Binder variants against a Rhodobacterales NYN domain-containing protein

The chemical problem at this site is that greasy and charged side chains lie close together. The target, an NYN domain-containing protein from Rhodobacterales, presents a mostly helical surface where leucines and a phenylalanine sit among acidic residues, basic residues and a histidine. Covering hydrocarbon is generally favorable, but stripping water from a charge has a cost, and a binder here has to reckon with both.

The target sequence is: MSKPTALFIDGENISACHAPKILSFAPGAFIRRAYGDIVQIKNWGDVPSIRLIHSGTGKNASDLLLALDALEIAFEGLAERVVIASSDGDFTHLATRLREKGFEVIGIGEKKAPAGFRKSCSVFHEIGLPKSKPKEVAPPESKPGQLDQKIRQVIAQNSKEGRGMKIKDLACEMKKSHDVLISETPEKRWRPYLAGRPHLYDLDPKGPEAFVRYRAKGFAQLVIAAQ

The starting design, an 88-residue helical minibinder, is: SSWRRYLPRIKRYRKRKPRGNNPHFRQSVLYFFLFLFETKDREIQRRIKRILKELIIFLSEKDLDILFGEMSREDARQAAEVLKEIFP

Structure prediction before any mutation:
């Protein structure tokens, strides 16, 4: 008999065209939910047996609502296997927490899925790209992007007593942990990049030993409010 | 710091002594606090508080110090009031 399985789909970043593949990795799942703003996830409504969960308050509360539901189902003992489908949501913390409780966590996502999420899963299944339609950047200066999320993670991991970390050490850790070179950004250097986002980063005055901290409210507000 | 007065309460709910540095749990707790402060849905608020109780027991004293030190003063104050509520 298969383990009781619950399937949670980040519907805002996983196209419904992947539904047959995703369902094949969660056979017999008795809970099948797709999360996001109802307009953005409407195509998941064409997939039989998937319940759409509108992320009630805030446009980008879907990741948090998904995590809340998954943890509650696991804590109630309703499932023993949790399947999380997301290509750019960072569910590292959810997956780690579930595995520490003894649950099997299966991740499903495209190649671009965050490395931390991939590594935190018991198994990770890579899915192919949907029909290609790369579109441009939407750079609202107030929203943290994927790079900003990685910067926050590195600062949090290396912050000593809440003081942040040296900017020069950030450069080293970002290359080591995430294969990121700041020269590949429009800013080309770390201090201009960080200083251009004062709502996300708190910088010491210029100096070779200058520290950077992230502003939790800037990241949380942008994650919760809208993408 | 305001959260330290609730540390003895948190300790009573632990099943295991937490170890060292737990950045993934800290980030999860931070996200759920901020979700709690922004949502107006009372049912979601209750559910978040329940999850926070389950996550915070895994944070060491060092983790809590780092977590609260990375919040704004107002957010840290609100978070401490939540600790008071969920760890009676």

All structures and effects on binding here are computed predictions, and none is measured. Each variant is compared with the parent, meaning the best design up to that point.

We begin with Phe58→Asp, in the binder's third helix, where the phenylalanine ring lies against target Arg97. The call on predicted binding is better. The binder shifts, and the aspartate keeps the contact with Arg97 while adding a salt bridge to it. The likely reason for the gain is that a carboxylate answers the arginine's charge more directly than a ring can. Asp58 is carried forward.

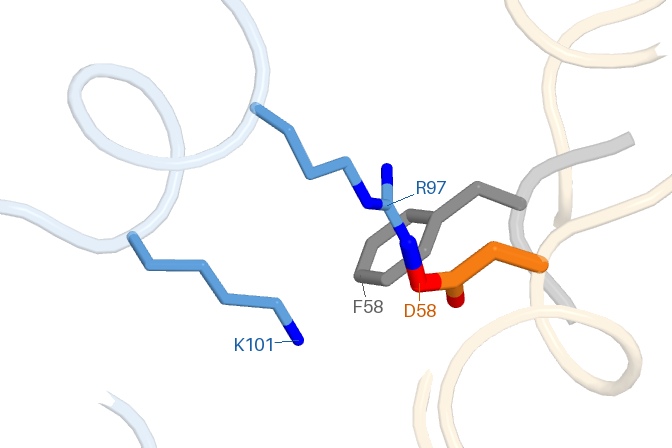
Phe58→Asp, with the old side chain in gray, the new one in orange, and target Arg97 and Lys101 in blue. In every panel, a dashed line is a polar contact in that particular model; the text follows the consensus of the predictions, so the two can differ.

Let's talk about Ile48→Leu, in the same helix, where the isoleucine only grazes target Leu68. It makes no appreciable difference to predicted binding. The leucine sits more fully against Leu68, and elsewhere binder Asn22 gains a hydrogen bond to target Glu100 and binder Leu55 reaches target Phe75. The contacts don't explain why these additions bring no benefit. The parent keeps Ile48.

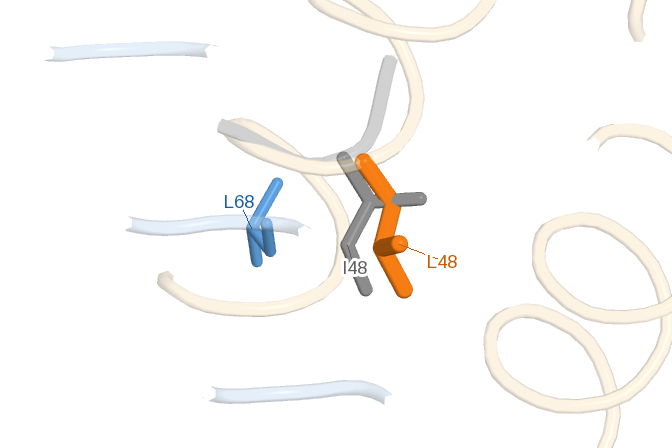
Ile48→Leu beside target Leu68.

Binder Arg47, next door, lies against target Leu68 and Glu72 and forms salt bridges with Asp69 and Glu72. For Arg47→Asn, predicted binding is far lower. The variant cannot be placed reliably on the target, so there are no new contacts to read. Asparagine is short and neutral, and presumably replaces neither the charge that pairs with two acids nor the long stem that covers the leucine. Arg47 stays.

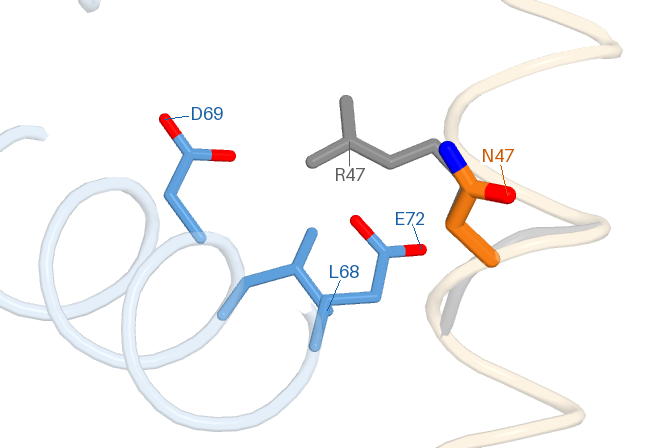
Arg47→Asn, with the variant laid onto the parent's pose, near target Leu68, Asp69 and Glu72.

Asp58→Tyr puts a ring back where the parent's aspartate touches target Arg97 and pairs with its charge. The flag here is a predicted loss of affinity. No dependable binding arrangement emerges, but the result agrees with the earlier comparison against phenylalanine. A hydroxyl on a neutral ring is apparently no substitute for a negative charge, and the aspartate is retained.

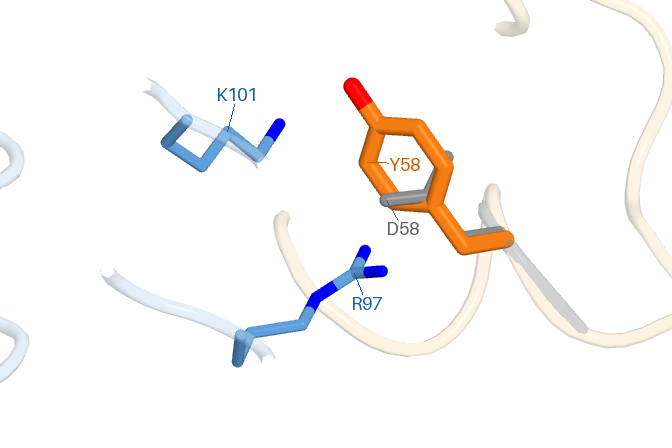
Asp58→Tyr, with the variant laid onto the parent's pose, near target Arg97 and Lys101.

Ile51→Trp enlarges a third-helix residue that nestles among target Leu68, Leu71, Glu72 and Phe75. The computed verdict is strongly detrimental. The modelled complex is too uncertain to assign contacts. Both side chains are hydrophobic, so I suspect size and shape: with four neighbors already around the isoleucine, a rigid indole probably cannot fit without pushing the helices apart. The parent keeps Ile51.

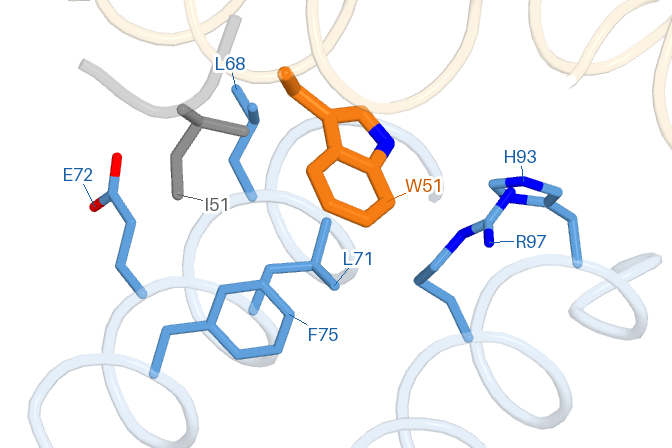
Ile51→Trp among target Leu68, Leu71, Glu72, Phe75, His93 and Arg97.

Arg19→His changes a binder loop residue that forms a salt bridge with target Glu100. The call is no real difference in predicted binding. The binder repositions, and the histidine finds no lasting partner on the target. A salt bridge from a loop may be worth little if it is exposed to water and restricts a mobile segment, which would explain the contrast with binder Arg47. Arg19 remains in the parent.

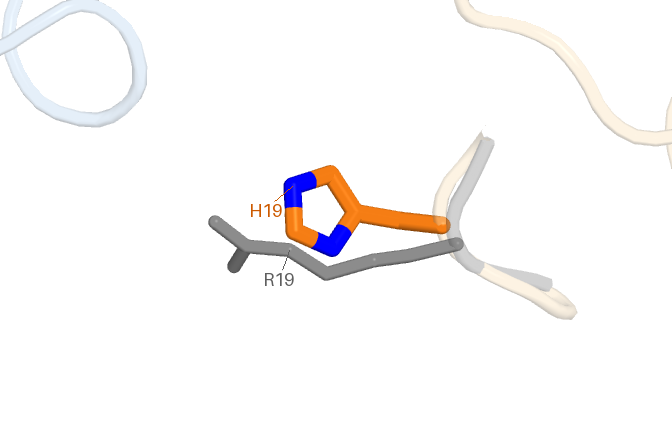
Arg19→His, with the old binder laid onto the new pose and no target residue close enough to draw.

Now consider Asp58→Lys, which reverses the charge of the binder residue paired with target Arg97. It hurts predicted binding badly, and leaves no trustworthy placement of the binder. The natural inference is repulsion from Arg97 and perhaps from nearby target Lys101. The series at this position now reads consistently, with the acid on top, the neutral aromatics behind it, and the base giving a severe loss. Asp58 stays.

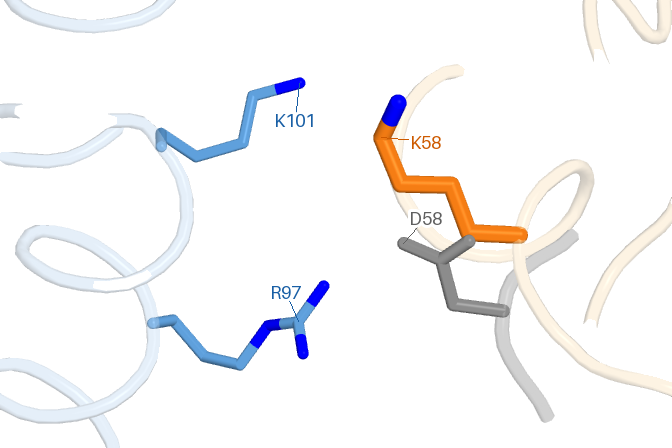
Asp58→Lys beside target Arg97 and Lys101.

Binder Ile44, early in the third helix, makes only glancing contact with target Leu65. For Ile44→Trp, binding is expected to be much lower. The prediction settles on no reliable complex, and so faint an original contact doesn't account for the loss. Tryptophan might collide with the target or disturb the binder's own packing; either way, a light contact need not mean spare room. The edit is dropped.

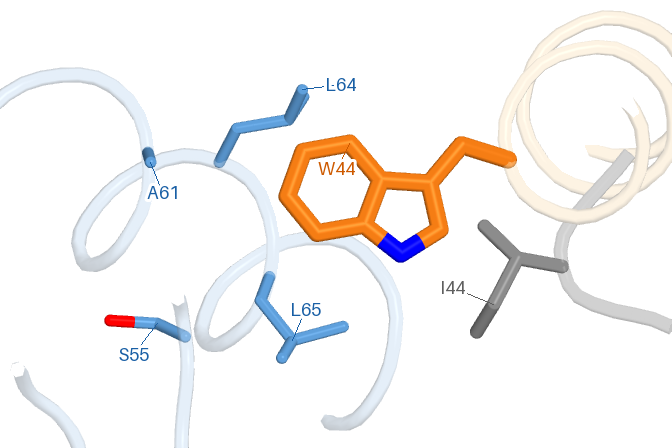
Ile44→Trp near target Ser55, Ala61, Leu64 and Leu65.

Leu7→Tyr sits in the binder's first helix, where the leucine has no consistent contact with the target. This one is flagged as neutral for predicted affinity. The tyrosine makes no lasting contact either, although the binder shifts. Binder Asn22, Gln27 and Leu55 pick up target Glu100, His93 and Phe75, respectively, while binder Tyr31 leaves target Leu64. These indirect changes seem to amount to little, and Leu7 is kept.

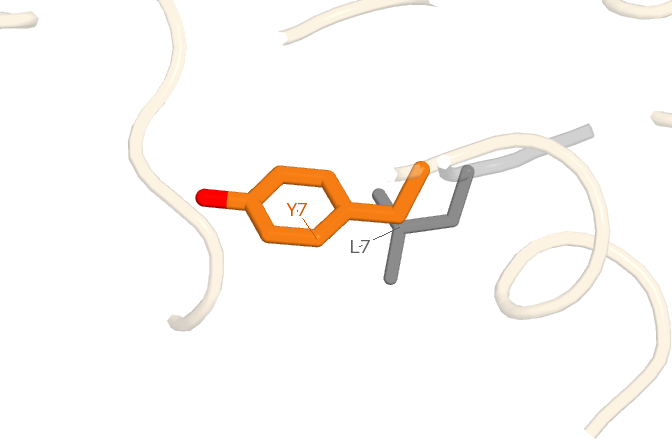
Leu7→Tyr, with no target residue close enough to draw.

Phe25→Leu takes us to the binder's second helix, where the ring rests on target His93 and Arg97 in the parent. The computed verdict is strongly beneficial. The leucine itself touches only Arg97, but the binder resettles. Its Asn22 hydrogen-bonds to target Glu100, its His24 meets target Thr96, and its Arg26 hydrogen-bonds to the backbone of target Val223, while its Arg47 loses packing against target Glu72. My reading is that the smaller side chain lets its neighbors approach more favorably. This variant becomes the parent.

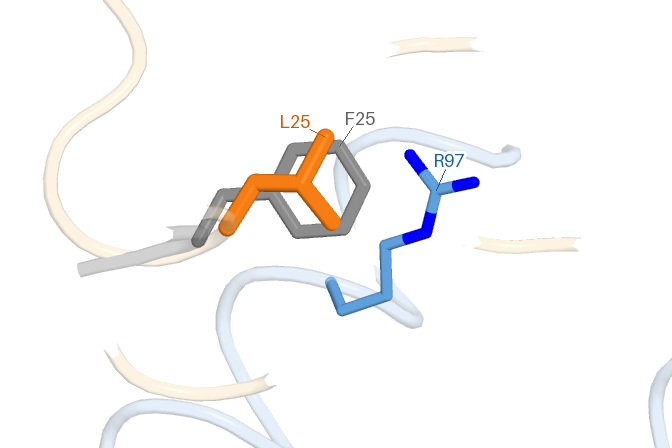
Phe25→Leu beside target Arg97, with the old binder laid onto the new pose.

Glu54→Arg alters a third-helix residue that leans on target Phe75 and makes a backbone hydrogen bond to target Arg97. The call on predicted binding is worse. The arginine still touches Phe75, but the hydrogen bond is gone. Binder Arg19 also loses its salt bridge to target Glu100, and binder Arg26 lets go of target Val223. A positive charge near Arg97 may be unwelcome here too, with effects that spread along the interface. Glu54 stays.

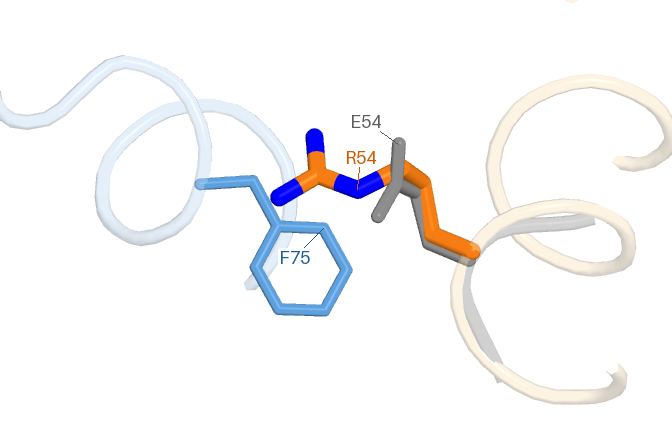
Glu54→Arg beside target Phe75.

Let's turn to Ser28→Leu, in the second helix, where the serine touches target His93 and hydrogen-bonds to it. It helps predicted binding a great deal. The leucine gives up that bond but spans target His93, Leu94 and Arg97, and binder His24 now hydrogen-bonds to His93 instead. Binder Gln27 gains a hydrogen bond to the backbone of target Ala220, and binder Leu55 meets target Phe75. Against that, binder Arg26 leaves target Val223, and binder Tyr31 loses a hydrogen bond to the backbone of target Leu64. Leucine probably fills space that serine left open, while the target histidine still gets a polar partner. Leu28 is carried forward.

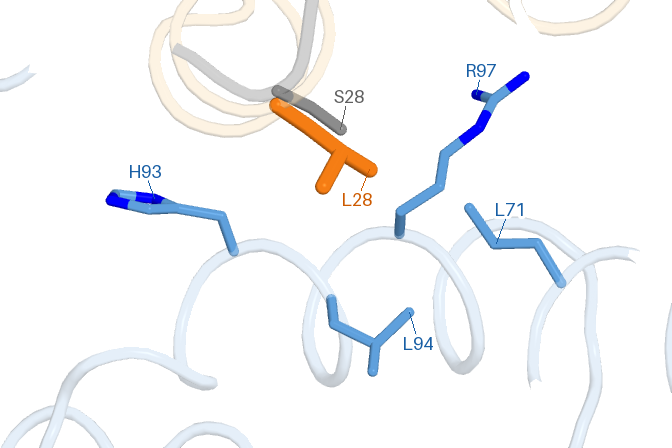
Ser28→Leu among target Leu71, His93, Leu94 and Arg97.

Ile48→Leu comes up again on this newer parent, whose isoleucine still just brushes target Leu68. For this edit, predicted binding is steady. Leucine again makes fuller contact with Leu68, but the binder moves, its Leu28 slipping off target Leu94 and its Gln27 and Leu30 losing contacts with target Ala220. Gains and losses may cancel, and in neither background is there a clear preference between the isomers. Ile48 is retained.

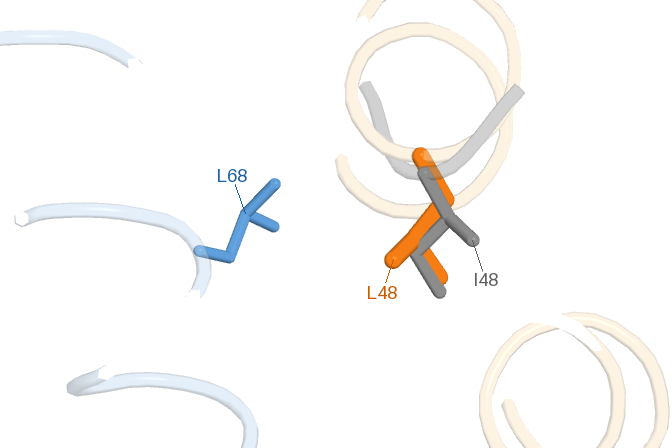
Ile48→Leu in the newer parent, beside target Leu68.

Phe35→Tyr adds a hydroxyl to a second-helix ring that rests on target Leu64. The prediction flags essentially no change in affinity. The tyrosine keeps Leu64 and also reaches target Leu65. The ring common to both residues probably does the useful work, and the parent keeps Phe35.

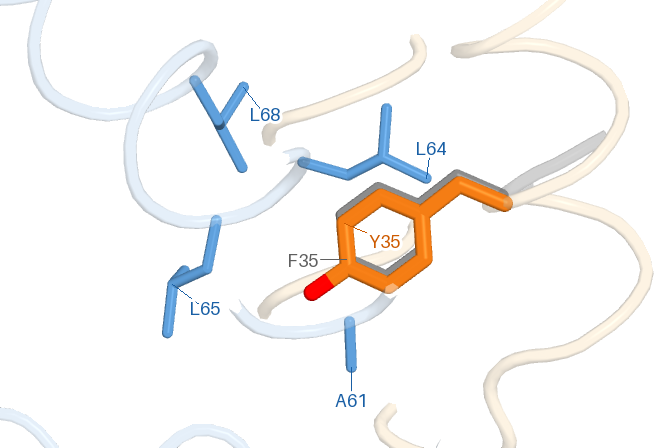
Phe35→Tyr near target Ala61, Leu64, Leu65 and Leu68.

Pro23→Tyr changes the start of the binder's second helix, where the proline touches target Gln227. The computed verdict is inconsequential. The binder shifts and the tyrosine lies against target His93 instead. Binder Phe35 gains target Leu65, while binder Gln27 and Leu30 lose their contacts with target Ala220 and binder Tyr31 comes off target Leu64. It looks like an even trade, and Pro23 stays.

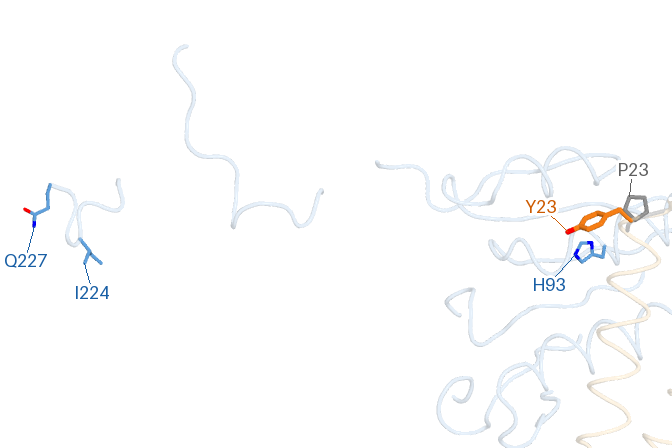
Pro23→Tyr near target His93, Ile224 and Gln227.

The best design of the series is therefore Phe25→Leu + Ser28→Leu + Phe58→Asp. It is predicted to bind far better than the start, and its interface is modelled with confidence.

Its sequence is: SSWRRYLPRIKRYRKRKPRGNNPHLRQLVLYFFLFLFETKDREIQRRIKRILKELIIDLSEKDLDILFGEMSREDARQAAEVLKEIFP

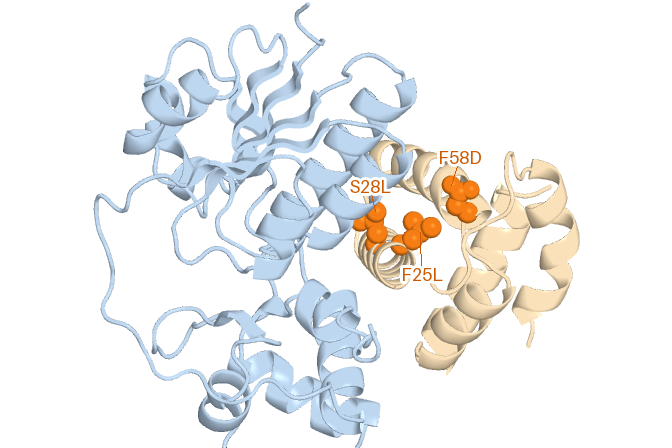
The whole final complex, with the target in pale blue, the binder in pale orange, and the side chains of Phe25→Leu + Ser28→Leu + Phe58→Asp as orange spheres.

The predictions favor a binder whose second and third helices bring well-sized hydrophobic side chains to this target. Facing the target helix that carries His93 and Arg97, leucine is preferred over phenylalanine at binder position 25 and over serine at 28. The target patch around Leu68 and Leu71 is covered by binder Ile51 and Phe32, though the latter is never varied, and target Leu64 accepts either phenylalanine or tyrosine at binder position 35.

Around that core, the predictions favor matched charges. Binder position 47 wants arginine against target Asp69 and Glu72, and position 58 wants aspartate, which in the final model pairs with both target Arg97 and Lys101. Glutamate is preferred over arginine at binder position 54. The things to avoid in the binder are tryptophan at 44 or 51, a short neutral residue at 47, a positive charge at 54 or 58, and an aromatic ring at 58. The edits tried at 7, 19, 23 and 48 change contacts while leaving predicted binding about the same, so a new contact alone is weak evidence of a better design.